The target was a DUF493 domain-containing protein from a Calditrichota bacterium, or possibly one domain of it.

Target sequence: MNKKIEDAKIEYPCTWDYKVIGSNYKNVENAIKSILSEKKYTSKKSNMSSKGTYVSVSVSLVVENEDIRNKIFNDLKQHENIKMVL

Starting minibinder: SVEELKREAEEFLERLRELVEESGVDYLEEIVDNFREKFEQVFSSGLSEEEAKQKLKKIIIKALIAMEQNGGLSPAQMKIIELMKEFYERILQ

Computed backbone of the complex, before any changes:
């Protein structure tokens, strides 16, 4: 019987980091730009995976509340060029 | 002590790396790299044990939120989630 993790509280506004994984840097970066549009963010390419199949981009921005954080996550996750979001 | 916390965090990273390697799923290596980078930042900052523990809690919670939100979790991803929950409950609480 394990304690629930959800009792941890996230305070907003806060800087949130997303790691966005796909097969192609250009497509991943274009998806991030499209979804974040006019929002102020920074991004950084990460190394290709050791097997060379996937790439990742780290995205950082201030999120004002949980709803905005979740909307960004879901928009990224649902994009056809994005494999996984962390 | 901070040194003991660091040792537990390194053990977690090694178990995570082994899980991902056994899975054969290339993009899951990004999870290992993400934790390694973030843990390095925590332990290079000169924090007290409690401060480091709080930072590690946030790292794990954010990762759990992200992985659970991805949906359609593979067996490998479920094992990774269980390992993260174990580390949180045993070490970070």
């Amino acid at each position: 019987m394990n304690k629930k993790i959800e009792d941890a509280k996230i305070e907003y506004p806060c800087t949130w980091d997303y790691k966005v994984i796909g097969s192609n840097y250009k497509n991943v970066e274009n998806a991030i730009k499209s979804i974040l549009s006019e929002k102020k963010y920074t991004s950084k390419k990460s190394n290709m995976s050791s097997k060379g199949t996937y790439v990742s981009v780290s995205v950082s921005l201030v999120v004002e509340n949980e709803d905005i954080r979740n909307k960004i996550f879901n928009d990224l996750k649902q994009h056809e060029n994005i494999k996984m979001v962390l | 002590s901070v040194e003991e916390l660091k040792r537990e965090a390194e053990e977690f990273l090694e178990r995570l790396r082994e899980l991902v390697e056994e899975s054969g799923v290339d993009y899951l290596e990004e999870i290992v790299d993400n934790f390694r980078e973030k843990f390095e930042q925590v332990f290079s900052s000169g924090l007290s044990e409690e401060e480091a523990k709080q930072k590690l809690k946030k790292i794990i919670i954010k990762a759990l939120i992200a992985m659970e939100q991805n949906g359609g979790l593979s067996p490998a991803q479920m094992k990774i989630i269980e390992l993260m929950k174990e580390f949180y409950e045993r070490i970070l609480q």

All structures and changes in binding described here were computed, and none was measured at the bench.

The first round changed the binder's aspartate 26 to glutamate. The aspartate, in the second helix, had rested against Thr53 and Tyr54 in a target loop. The replacement was predicted to improve binding, and this design became the incumbent. Glu26 hydrogen-bonded to the target's Ser49 and Thr53 and to the backbone of Lys51, Gly52 and Thr53. One extra methylene probably carried the carboxylate far enough to accept hydrogen bonds from inside the loop.

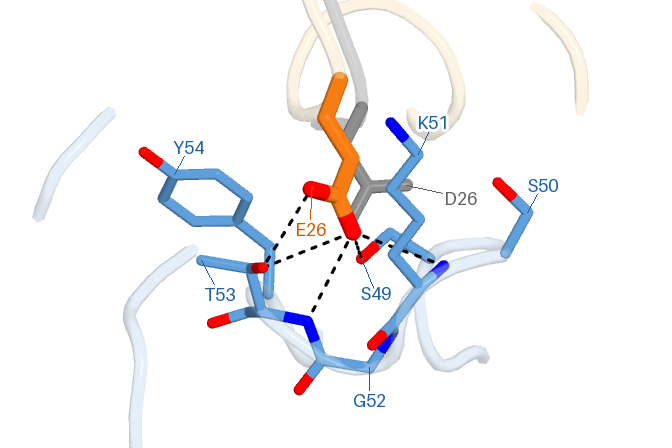
Aspartate 26 (old, gray) to glutamate (new, orange), with target residues Ser49 through Tyr54 in blue. In every panel, a dashed line is a polar contact in that particular model; the text goes by what most predictions agree on, which may be fewer bonds.

Round two took glutamate 30 to aspartate in the same helix. The glutamate had touched the target's Ile21 and hydrogen-bonded to Ser56 and the Ser49 backbone. The change was predicted to be neutral, and the incumbent stayed. Asp30 gave up the Ser49 bond but formed a salt bridge with the target's Lys19 and a hydrogen bond to Asn47, apparently an even trade.

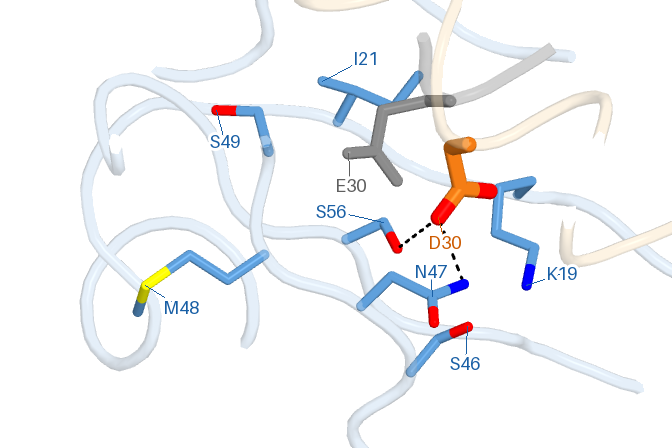
Glutamate 30 to aspartate, with target Lys19, Ile21, Asn47, Ser49 and Ser56.

Next came glutamate 26 to tryptophan, replacing the side chain bonded into the target loop. This design was predicted to bind worse and was set aside. Trp26 lay against the target's Ile21, Ser49 and Tyr54 without any of the former hydrogen bonds. Nonpolar surface seemed a poor substitute for that polar network, even with new contacts elsewhere.

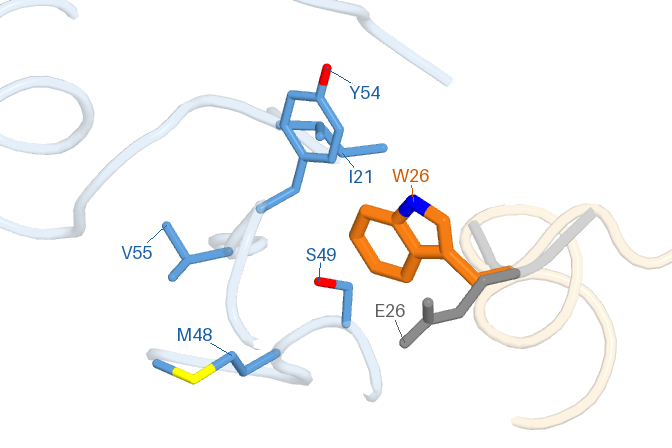
Glutamate 26 to tryptophan, the old binder overlaid on the new pose, with target Ile21, Ser49 and Tyr54.

In round four, the replacement was lysine 62 to leucine, in the third helix, where the lysine had leaned on the target's Trp16. It was expected to enhance affinity and was carried forward. Leu62 touched the same tryptophan, while the binder's Ile65 gained contact with the target's Ile5. A likely explanation was that this largely nonpolar patch favored an uncharged neighbor.

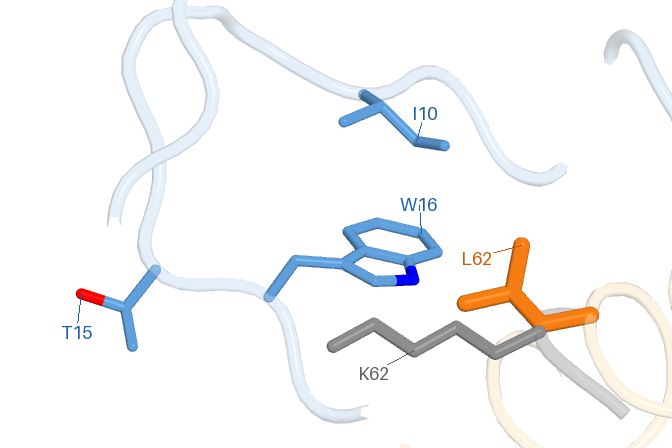
Lysine 62 to leucine, with target Ile10, Thr15 and Trp16.

Round five combined tyrosine 27 to isoleucine with glutamate 30 to asparagine. The tyrosine had touched the target's Tyr54, Lys83 and Met84, and the glutamate Ile21, Ser49 and Ser56. Binding was predicted to be essentially unchanged, so neither was adopted. Ile27 exchanged Lys83 for Ile21, and Asn30 kept Ile21 and Ser56 but lost the Ser49 backbone bond. Their separate effects could not be read from the pair.

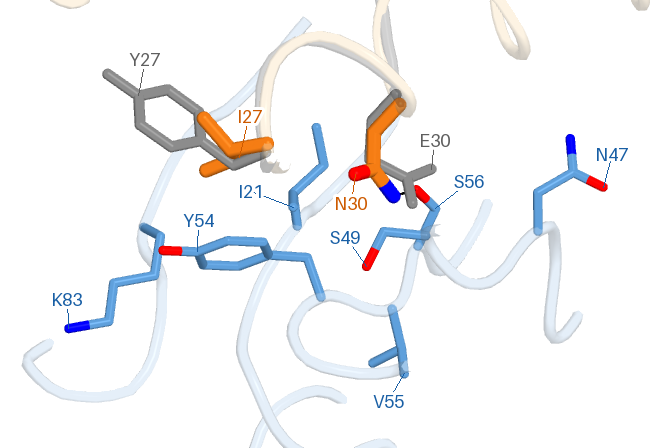
Tyrosine 27 to isoleucine and glutamate 30 to asparagine, with target Ile21, Ser49, Tyr54, Ser56 and Lys83.

Round six paired glutamate 26 to glutamine with glutamate 37 to aspartate. Glu26 had held the target loop, while Glu37 had made a salt bridge with the target's Lys19 and hydrogen bonds to Ser46 and Asn47. The pair was predicted to impair binding severely and was discarded. Gln26 retained a hydrogen bond only to Thr53, Asp37 merely grazed the target's Met48, and the binder's Glu29 let go of Ser50. Either replacement could have been responsible.

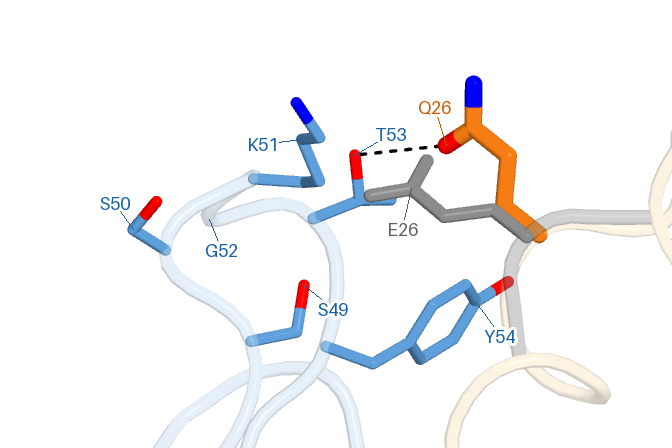
Glutamate 26 to glutamine, with target Ser49 through Tyr54.

Glutamate 30 to asparagine was then tried alone, again altering the partner of the target's Ile21, Ser49 and Ser56. It was predicted to be deleterious, and the incumbent remained. Asn30 lost the Ser49 backbone bond, as aspartate had, but gained no salt bridge in return, which suggested that the negative charge was useful. The contacts did not clearly explain why asparagine had been tolerated alongside Ile27.

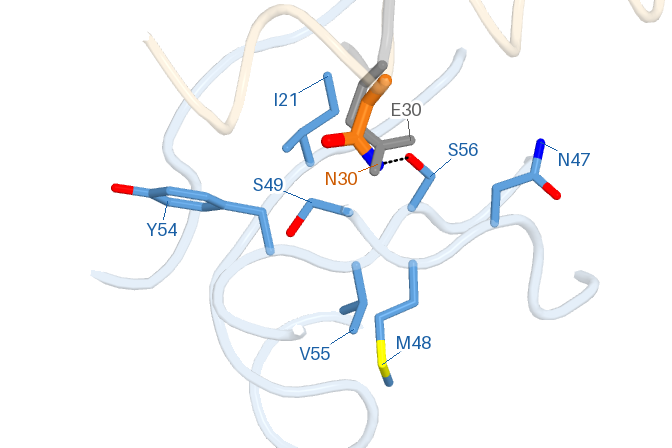
Glutamate 30 to asparagine, with target Ile21, Asn47, Ser49 and Ser56.

Round eight changed isoleucine 31 to leucine and alanine 66 to glutamate. Ile31 had touched the target's Met84 and Leu86, and Ala66 its Phe73 and Leu86. Together they were expected to reduce affinity, and both were dropped. Leu31 lost Met84, Glu66 lost Leu86, and the binder's Gln69 parted from the target's Asn70 and Phe73. A carboxylate crowded into a hydrophobic patch was a plausible cause, but the altered branching at position 31 may also have mattered.

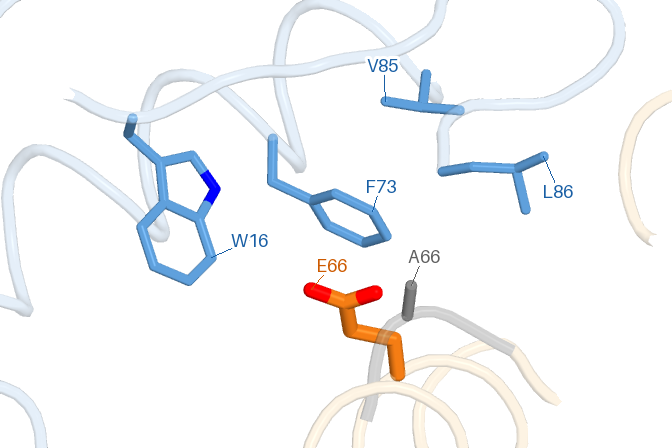
Alanine 66 to glutamate, with target Trp16, Phe73, Val85 and Leu86.

Round nine lengthened the binder's asparagine 70 to glutamine. The asparagine, in the third helix, had hydrogen-bonded to the backbone of the target's Val85. The predicted effect was neutral, leaving the incumbent in place. Gln70 preserved that bond, and its own backbone bonded to the target's Lys77. Either amide seemed able to satisfy this strand edge.

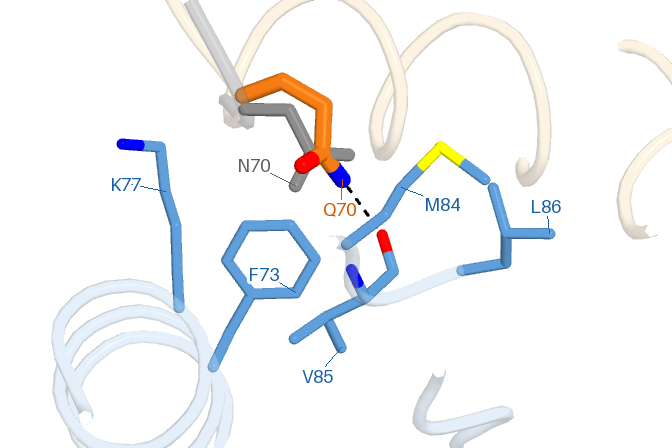
Binder asparagine 70 to glutamine, with target Phe73, Lys77 and Val85.

Leucine 62 to alanine followed, trimming the side chain that met the target's Trp16. The design was predicted to bind about as well and was not adopted. Ala62 still touched Trp16, although the neighboring contacts gained in round four disappeared. The earlier predicted gain therefore probably owed more to removing lysine than to leucine's bulk.

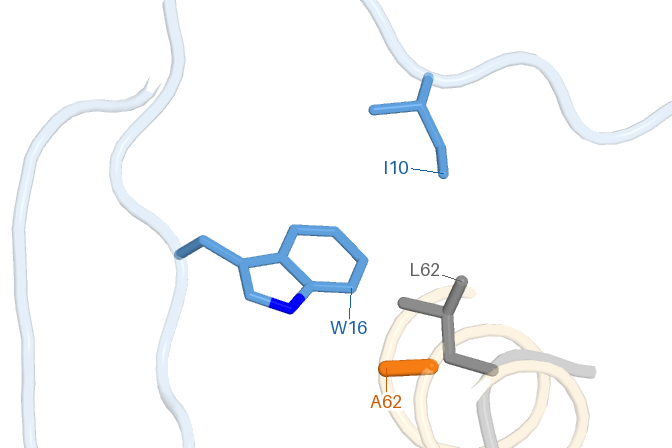
Leucine 62 to alanine, with target Ile10 and Trp16.

Round eleven joined leucine 62 to phenylalanine with asparagine 70 to valine, at the binder's contacts with the target's Trp16 and Val85 backbone, respectively. This design was predicted to bind far worse and was rejected. Phe62 reached the target's Ile10 as well as Trp16. Val70 touched Met84 but had no side-chain group to bond with Val85, and the binder's Glu37 lost its salt bridge to Lys19. The missing amide, the bulky ring or both might have unsettled the interface.

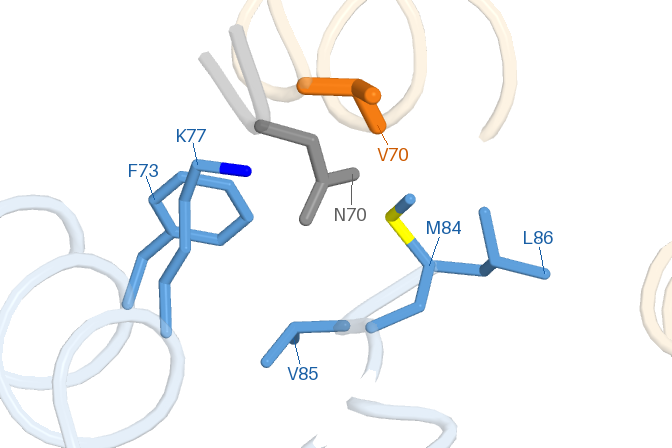
Binder asparagine 70 to valine, with target Lys77, Met84 and Val85.

Round twelve tested glutamate 26 to glutamine by itself, at the contact with the target loop from Ser49 to Tyr54. A large reduction in affinity was expected, and the incumbent stood. Gln26 kept only a hydrogen bond to Thr53 and contact with Tyr54, and the binder's Glu29 again released Ser50. This replacement alone could thus account for round six. Glutamine has glutamate's length but lacks its charge and swaps an acceptor for a donor, so the loop appeared to need the carboxylate itself.

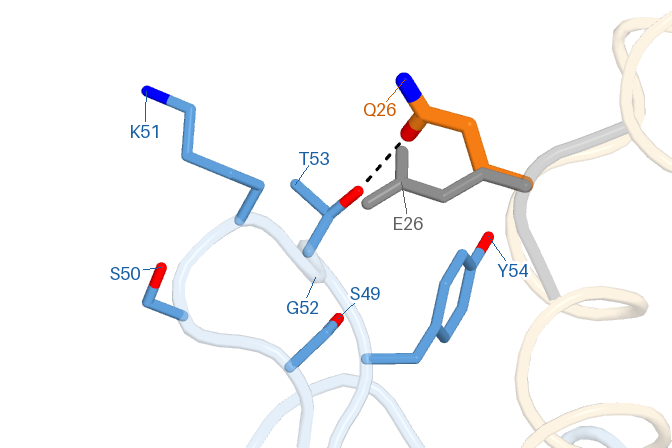
Glutamate 26 to glutamine, with target Ser49, Ser50, Thr53 and Tyr54.

Round thirteen brought aspartate 33 to asparagine and glutamine 69 to methionine. Asp33 had touched the target's Asn47, while Gln69 had hydrogen-bonded to the target's Asn70 and rested on Phe73. The pair was predicted to be beneficial and became the incumbent. Asn33 kept its contact, and Met69 lay against both of glutamine's partners without the hydrogen bond. Methionine may have suited the aromatic ring better, or removing a charge at position 33 may have helped; neither was tested alone.

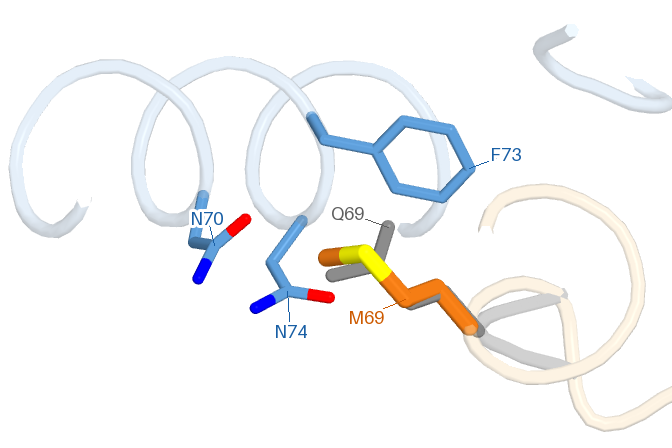
Glutamine 69 to methionine, with target Asn70, Phe73 and Asn74.

The next replacement was glutamine 93 to lysine, at the binder's C-terminus, which had only brushed the target's Lys4. No appreciable change in binding was predicted, and it was not retained. Lys93 made no persistent contact, as might be expected of a peripheral position.

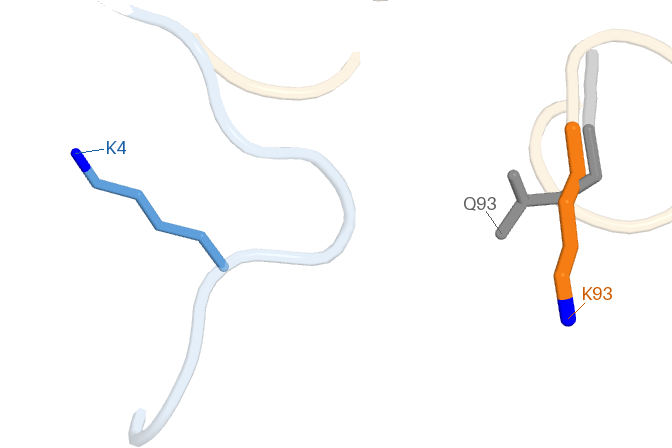
Glutamine 93 to lysine, with target Lys4.

Round fifteen isolated tyrosine 27 to isoleucine, at the contact with the target's Tyr54, Lys83 and Met84. This was predicted to be neutral, and the tyrosine stayed. Ile27 kept those partners and added Ile21, suggesting that a hydrophobic side chain sufficed without a ring or hydroxyl.

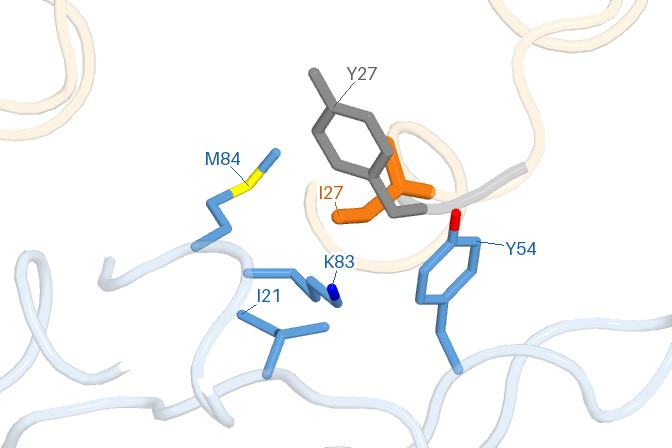
Tyrosine 27 to isoleucine, with target Ile21, Tyr54, Lys83 and Met84.

In round sixteen, the change was isoleucine 61 to leucine, where the third helix met the target's Ile5 and Ala8. Affinity was expected to remain much the same, and the incumbent was kept. Leu61 touched only Ala8, so the contact with Ile5 seemed to contribute little.

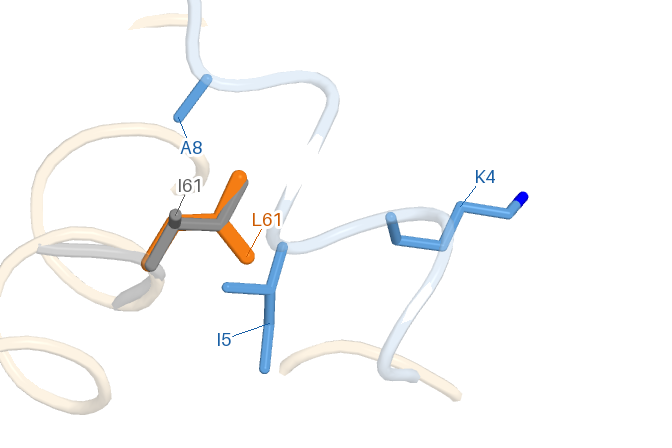
Isoleucine 61 to leucine, with target Lys4, Ile5 and Ala8.

Round seventeen enlarged tyrosine 27 to tryptophan, against the target's Tyr54, Lys83 and Met84. The replacement was predicted to impair binding and was not kept. Trp27 touched the same residues, so the contacts gave no clear explanation. The larger ring may have fitted awkwardly where tyrosine and isoleucine were accommodated.

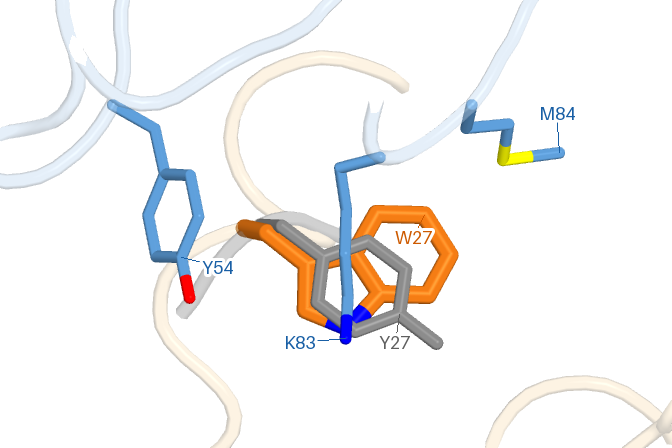
Tyrosine 27 to tryptophan, with target Tyr54, Lys83 and Met84.

Round eighteen shortened glutamate 89 to aspartate in the fourth helix, where the glutamate had made only glancing contact with the target's Lys4. It was predicted to be neutral and was not adopted. Asp89 had no lasting partner on the target, and there had probably been little to lose.

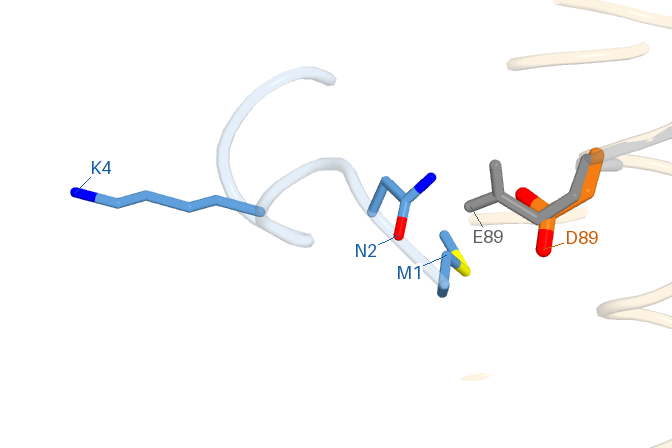
Glutamate 89 to aspartate, with target Met1, Asn2 and Lys4.

The best design was therefore that of round thirteen, carrying Glu26, Asn33, Leu62 and Met69. It was predicted to bind far better than the starting minibinder, with a confidently modelled interface.

Final sequence: SVEELKREAEEFLERLRELVEESGVEYLEEIVNNFREKFEQVFSSGLSEEEAKQKLKKIIILALIAMEMNGGLSPAQMKIIELMKEFYERILQ

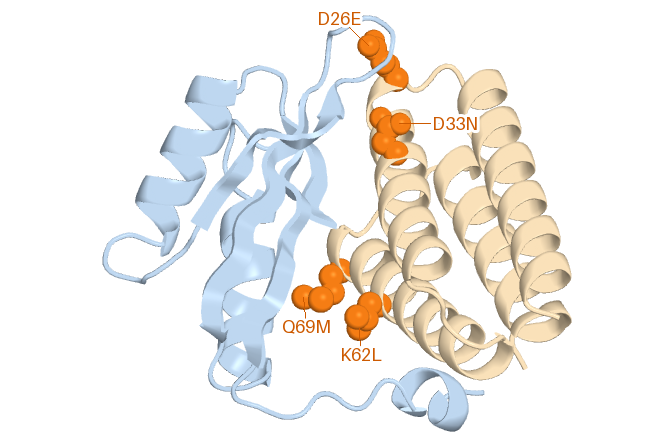
The final complex, with the target in pale blue, the binder in pale orange and the side chains that differ from the start as orange spheres.

Above all, the predictions favored glutamate at binder position 26, with both the reach and the charge to engage the target loop from Ser49 to Tyr54. Aspartate, tryptophan and glutamine were all predicted to bind worse there. Along the same helix, they favored an acidic residue at 30 and tyrosine or isoleucine, rather than tryptophan, at 27. Glu29 and Glu37 supplied modelled polar contacts with the target's Ser50 and Lys19, though their individual worth was not tested.

On the third helix, the predictions favored leucine or alanine over lysine at 62, beside the target's Trp16, and accepted either amide at 70 to bond with the Val85 backbone. Met69 against the target's Phe73 was favored in combination with Asn33. The binder's Ile31 and Ala66 covered the hydrophobic patch around the target's Leu86, and the combinations to avoid were Leu31 with Glu66 and Phe62 with Val70. The replacements tried at positions 61, 89 and 93 made little predicted difference.